# Minibinder design against a bacterial acylphosphatase

Target, a bacterial acylphosphatase: MQELRAIIHGKVQRVWFRKWTCELAKELGVTGWVRNRPDGHVEALAQGEPMVLKLFAARLHEGPLLARVSRVESTIGELREHFDSFTTWRQKL

Starting minibinder: NFSAAIDELIDIVIGNSSIRRKYKSEVSQFYKLLAAVLKNGKVSAETKKKLDRLVKTIFSTSGGMRKRAYKALAAMYAAADAQ

All structures and binding effects here are computed rather than measured, so they may be mistaken.

## Trial 1: I6M + A35H

Predicted affinity increases with I6M + A35H. In the binder's first helix, Ile6 only grazes target Met51, whereas Met6 rests against it. In the third helix, His35 reaches target Leu28 and Leu55, which Ala35 hardly meets. Fuller coverage of these hydrophobic residues probably outweighs the loss of binder Arg20's salt bridge to target Glu62 and the approach of binder Lys32 to the similarly charged target Arg59. Neither swap can be credited alone, and both enter the parent sequence.

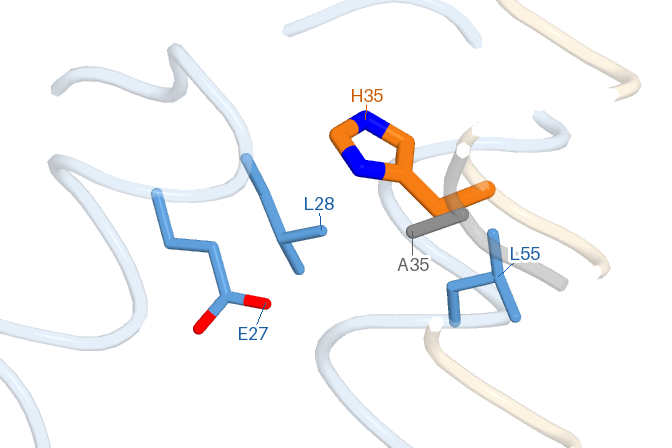
A35H near target Glu27, Leu28 and Leu55, with the old side chain in gray, the new one in orange and target residues in blue. Throughout, dashed lines are the polar contacts of just the one model drawn; only those that persist from model to model count as bonds in the text.

## Trial 2: Y31K

With Y31K, predicted affinity is far lower than for the parent sequence. Tyr31, in the binder's third helix, lies against target Ala58, Arg59 and Glu62. The lysine variant cannot be placed reliably on the target, so its contacts are unknown. A flexible, charged chain is presumably a poor substitute for the broad ring, and Tyr31 stays.

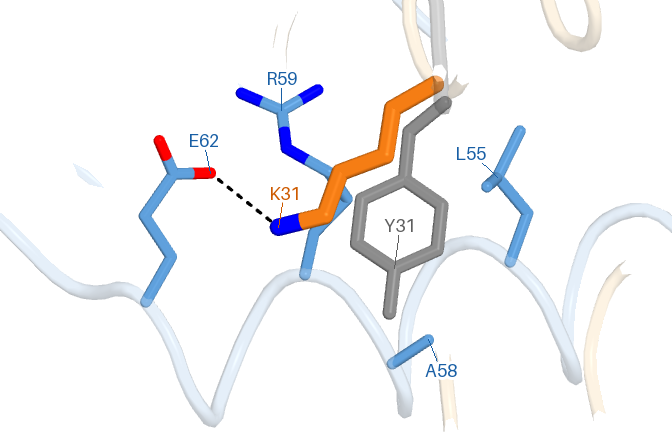
Y31K with target Leu55, Ala58, Arg59 and Glu62.

## Trial 3: M6Y

M6Y makes the modelled interaction stronger. Binder Tyr6 keeps methionine's contact with target Met51, extends to Lys54 and forms a hydrogen bond to the Met51 backbone. Binder Phe2 and Ser3 also settle against Met51, while Asp7 loses its salt bridge to target Lys54. Tyrosine likely suits this spot because it combines a flat nonpolar face with a hydrogen-bonding tip. It joins the parent sequence.

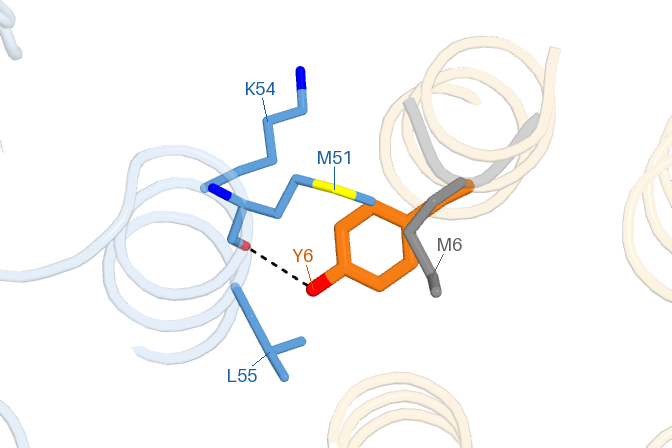
M6Y beside target Met51, Lys54 and Leu55.

## Trial 4: K32R

Predicted affinity is essentially unchanged by K32R. Lys32, in the binder's third helix, only skims target Glu27 and Arg59. Arginine forms a salt bridge with Glu27 but also brings its positive charge near Arg59, and binder Arg20 loses its hold on target Glu62. These effects may cancel, and the parent sequence keeps Lys32.

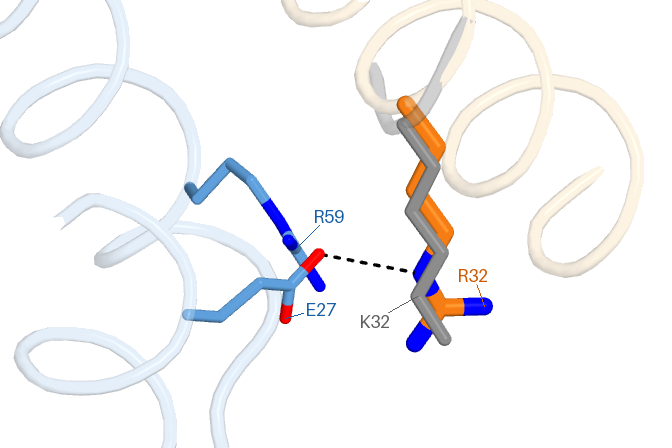
K32R with target Glu27 and Arg59.

## Trial 5: H35I

The modelled interaction gets much weaker with H35I. Like histidine, binder Ile35 sits against target Leu28 and Leu55, and it adds a contact with Glu27, so the contacts do not explain the drop. A flat, partly polar ring may fit here better than a branched aliphatic group. His35 is retained.

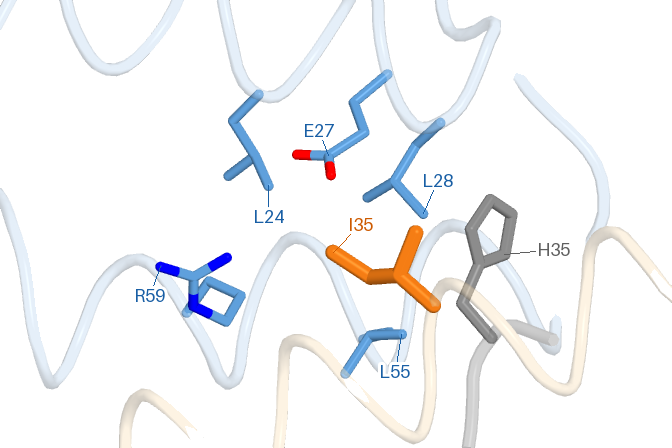
H35I among target Leu24, Glu27, Leu28, Leu55 and Arg59.

## Trial 6: Y6R

Y6R sharply decreases predicted affinity. Binder Arg6 still reaches target Met51 but lacks tyrosine's backbone hydrogen bond and its contact with Lys54, and binder Phe2 comes away from Met51. Length alone seems insufficient here, and a positive charge may be unwelcome so near the target's lysine. The swap is dropped.

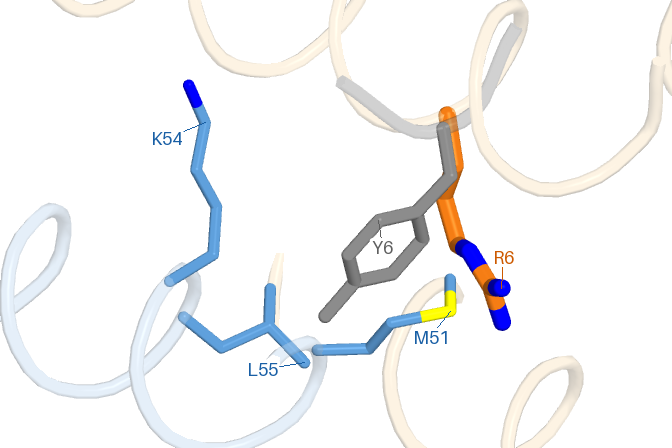
Y6R beside target Met51, Lys54 and Leu55.

## Trial 7: I10Y + Y31I

Predicted affinity is much lower after I10Y + Y31I. In the parent sequence, first-helix Ile10 lies against target Lys54 and Leu55, while binder Tyr31 covers Leu55, Ala58 and Arg59. The variant has no dependable bound structure. Tyrosine might crowd position 10, or isoleucine might leave a gap at position 31, but this trial cannot separate the two. Neither swap is kept.

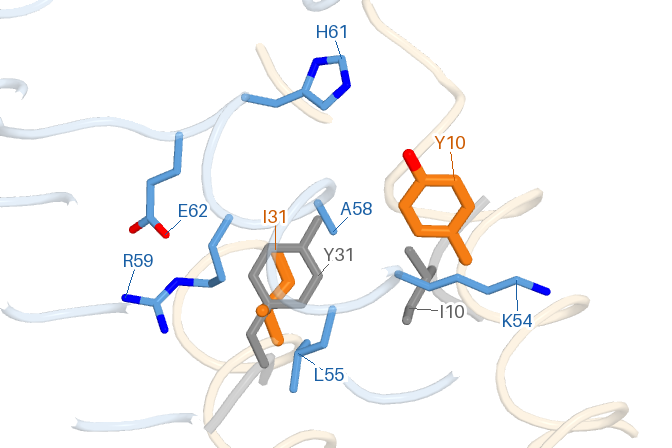
I10Y + Y31I with target Lys54, Leu55, Ala58, Arg59, His61 and Glu62.

## Trial 8: R20H

R20H increases predicted affinity. Arg20, in the binder's second helix, touches target Glu62 and forms a salt bridge with it. Histidine gives up that bridge but nestles against both His61 and Glu62. Binder Arg21 also gains contact with target Arg68, and binder Tyr31 with Glu62. The compact ring may let this end of the binder sit more closely, which could be worth more than the charge pair. His20 becomes part of the parent sequence.

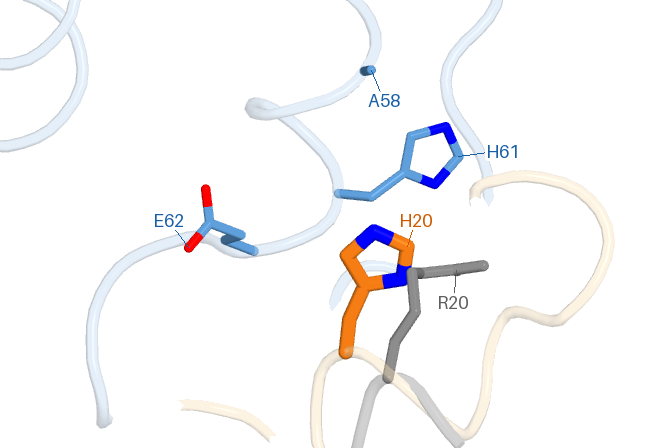
R20H near target Ala58, His61 and Glu62.

## Trial 9: Y31L + H35R

Together, Y31L + H35R make the modelled interaction far weaker. Binder Leu31 still meets target Leu55, Ala58 and Arg59 but falls short of Glu62. Binder Arg35 keeps the contacts with target Leu28 and Leu55 and adds a hydrogen bond to the Leu28 backbone. Binder Lys24 trades its backbone hydrogen bond at target Gly63 for bonds at Glu62 and Pro64. The new bonds apparently cannot make up for replacing both rings, though either swap could be responsible. The parent sequence is unchanged.

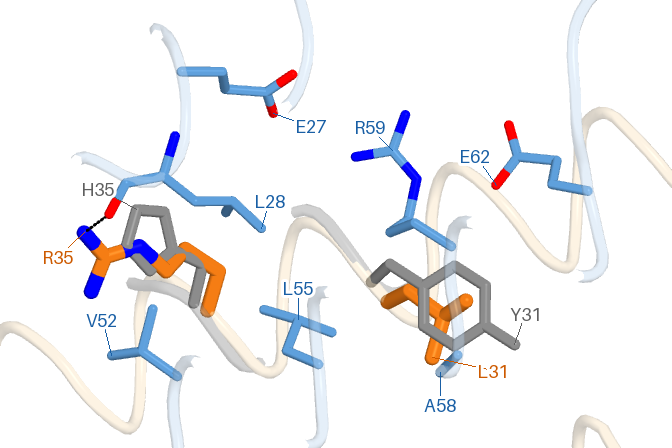
Y31L + H35R with target Glu27, Leu28, Val52, Leu55, Ala58, Arg59 and Glu62.

## Trial 10: I10A

Predicted affinity decreases steeply with I10A. Binder Ile10 supplies nonpolar bulk against target Lys54 and Leu55, and with alanine there the binder's placement becomes uncertain. A lone methyl group probably leaves a hollow in the middle of the interface, so Ile10 remains.

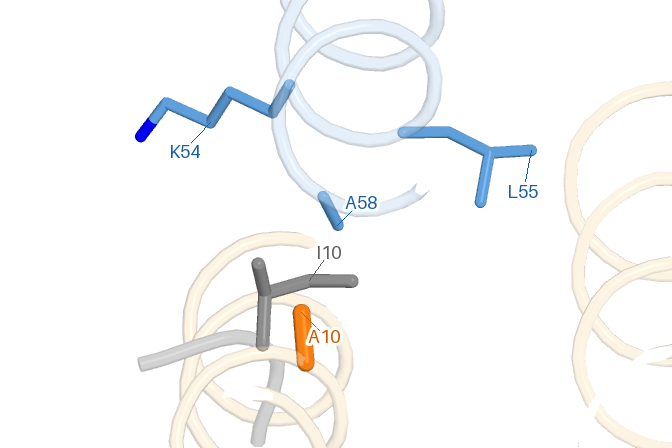
I10A with target Lys54, Leu55 and Ala58.

## Trial 11: H20L + K32L

H20L + K32L gives a much lower predicted affinity. Where binder His20 fits against target His61 and Glu62, leucine only brushes His61. Binder Leu32 stays marginal, just reaching target Glu27, and binder Lys24 loses its hydrogen bond to the target's Gly63 backbone. The larger loss of contact at position 20 makes it the likelier cause, but neither swap is tested alone. Both are discarded.

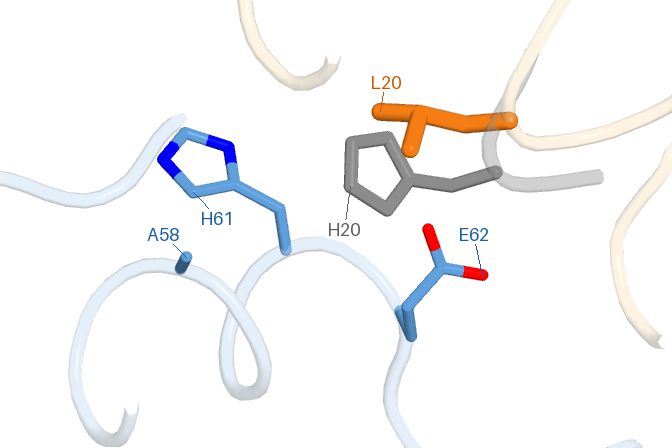
H20L near target Ala58, His61 and Glu62.

## Trial 12: K32Q

The modelled interaction is about as strong with K32Q as without it. Binder Gln32 makes the same glancing contacts with target Glu27 and Arg59 as lysine. Since lysine, arginine and glutamine all fare alike, positive charge seems to matter little at this peripheral position. Lys32 stays.

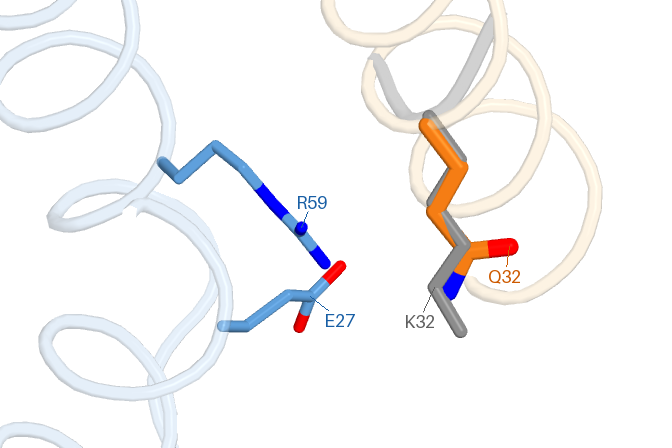
K32Q with target Glu27 and Arg59.

## Trial 13: Y31D

With Y31D, predicted affinity decreases greatly. The parent sequence has Tyr31 spanning target Leu55, Ala58, Arg59 and Glu62, whereas the aspartate variant yields no trustworthy bound arrangement. Aspartate could in principle pair with Arg59, but it is short, offers little nonpolar surface and might repel Glu62. Both charges have now fared badly here, which suggests that the ring's coverage is what matters. Tyr31 is kept.

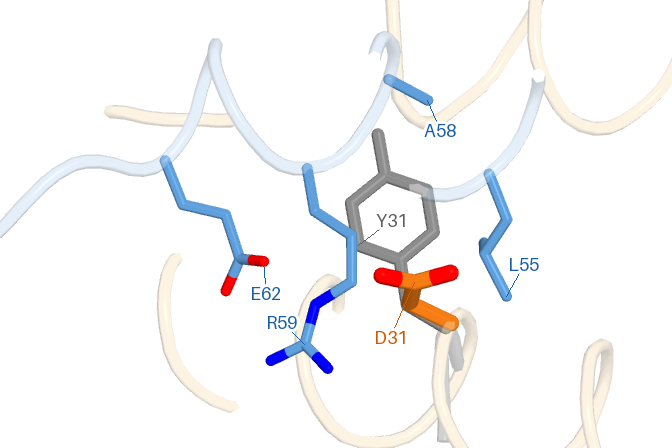
Y31D, with the variant laid onto the earlier design's pose, beside target Leu55, Ala58, Arg59 and Glu62.

## Trial 14: I14V

I14V leaves predicted affinity about the same. Valine is one carbon smaller than isoleucine, yet from the binder's first helix it still reaches target Ala58 and His61. Either branched hydrophobic side chain appears adequate, and the parent sequence retains Ile14.

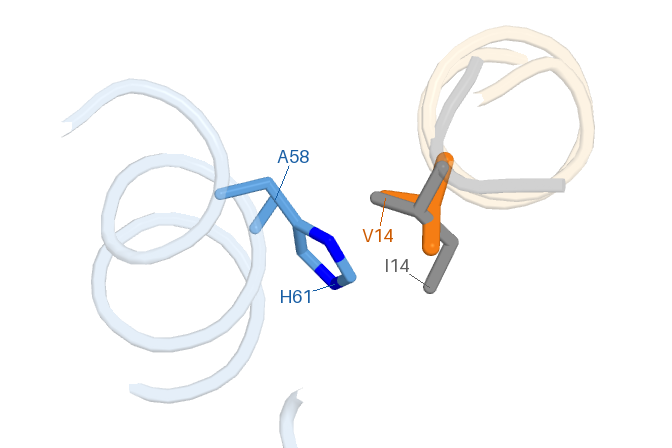
I14V beside target Ala58 and His61.

## Trial 15: D7A

Predicted affinity holds roughly steady with D7A. Binder Asp7 and its alanine replacement both lie against target Lys54. The salt bridge that Asp7 makes in the starting design is already absent from the parent sequence, which probably explains why the charge is dispensable. The swap is not carried forward.

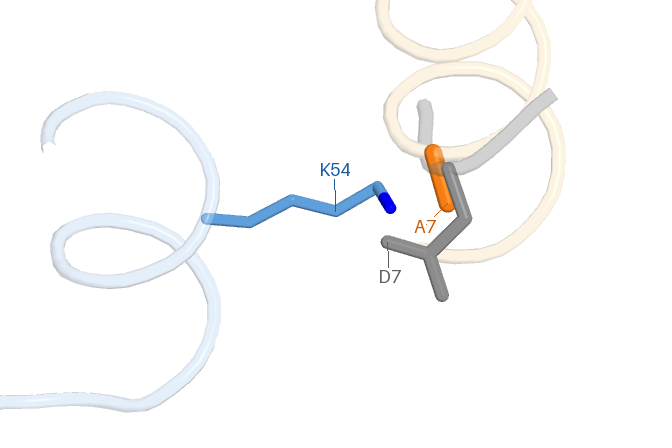
D7A next to target Lys54.

## Trial 16: Y31W

Y31W makes the modelled interaction weaker. Binder Trp31 covers target Leu55, Ala58, Arg59 and Glu62 just as tyrosine does, but binder His20 loses contact with target His61 and Glu62. The penalty is milder than with lysine or aspartate, consistent with a preference for an aromatic ring. The larger ring may nevertheless push the neighboring part of the binder away. Tyr31 remains in place.

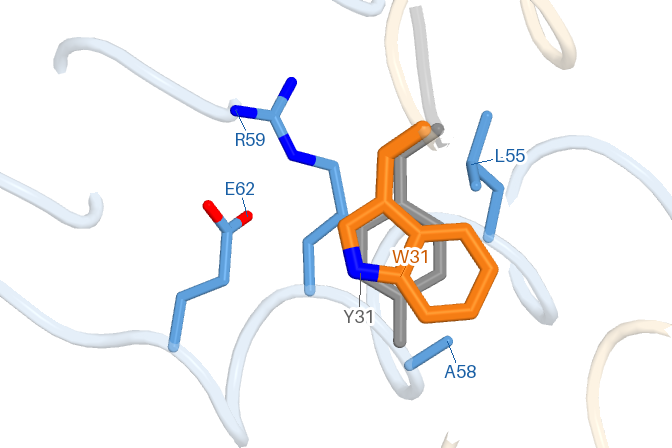
Y31W against target Leu55, Ala58, Arg59 and Glu62.

## Trial 17: R21Q

There is no clear change in predicted affinity with R21Q. Arg21, in the binder's second helix, leans on Arg68 in a target loop despite their shared positive charge. Glutamine keeps the contact, removes the repulsion and adds a hydrogen bond. The chemistry looks more favorable, but water may blunt such effects at the interface's edge. The parent sequence keeps Arg21.

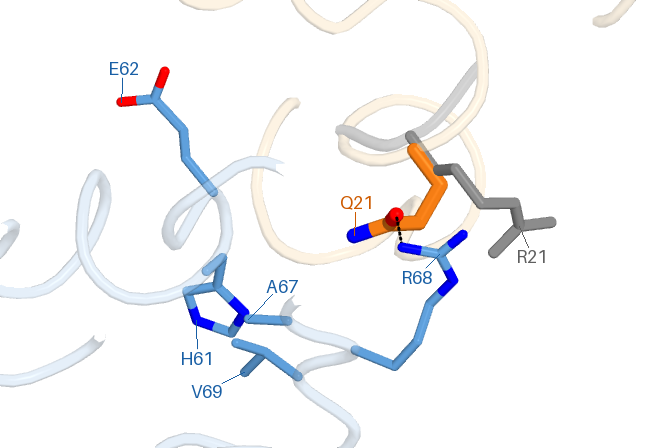
R21Q with target His61, Glu62, Ala67, Arg68 and Val69.

## Trial 18: Y6Q

The modelled interaction gets far weaker with Y6Q. Binder Gln6 scarcely reaches target Met51 and loses both the backbone hydrogen bond and the contact with Lys54. Binder Phe2 also leaves Met51. Binder Asp7 regains its salt bridge to Lys54, but this does not compensate. As with arginine, a flexible polar chain seems unable to replace the ring, so Tyr6 stays.

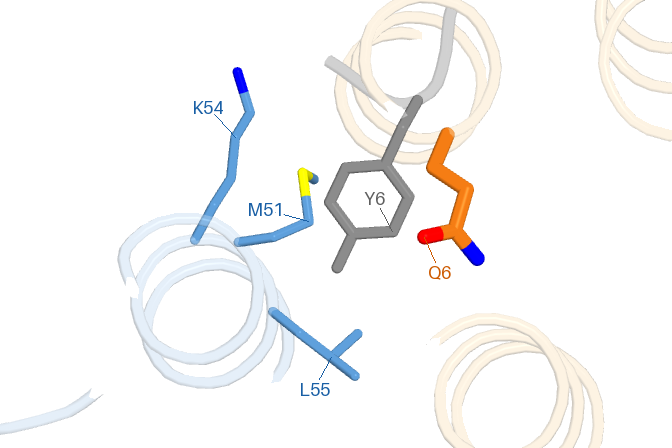
Y6Q beside target Met51, Lys54 and Leu55.

## The final design

The best design overall comes from trial 8 and differs from the start by I6Y + R20H + A35H. Its predicted affinity is far higher than the starting design's, and its interface is modelled with confidence.

Final sequence: NFSAAYDELIDIVIGNSSIHRKYKSEVSQFYKLLHAVLKNGKVSAETKKKLDRLVKTIFSTSGGMRKRAYKALAAMYAAADAQ

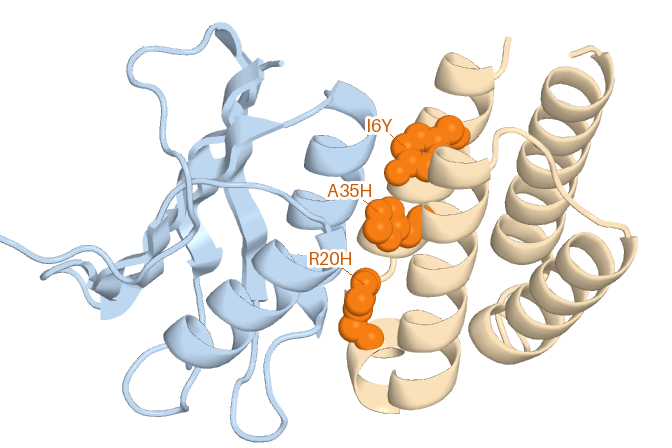
The whole final complex, with the target in pale blue, the binder in pale orange and the side chains that differ from the start as orange spheres.

## What this target wants from a binder

The predictions favor close coverage of the target's helical surface from Met51 to Glu62, together with neighboring Leu28. Binder position 6 does best with tyrosine, which covers Met51 and Lys54 and bonds to the Met51 backbone. Position 10 appears to need hydrophobic bulk like isoleucine's against Lys54 and Leu55. Position 31 prefers tyrosine across Leu55, Ala58, Arg59 and Glu62, ahead of even tryptophan. Histidine is the favored residue among those tried at position 20, against His61 and Glu62, and at position 35, against Leu28 and Leu55.

Binder Phe2 and Leu38 add nonpolar contact around target Met51, Asp11 pairs with Lys54, and Lys24 bonds to the Gly63 backbone, though no swap tests these residues directly. The binder has some latitude elsewhere, tolerating alanine at 7, valine at 14, glutamine at 21, and arginine or glutamine at 32.

The predictions argue against arginine or glutamine at 6, alanine at 10, lysine or aspartate at 31, and isoleucine at 35. New salt bridges or hydrogen bonds at the rim bring no clear predicted gain, so the shape and fit of the main contacting side chains deserve attention first.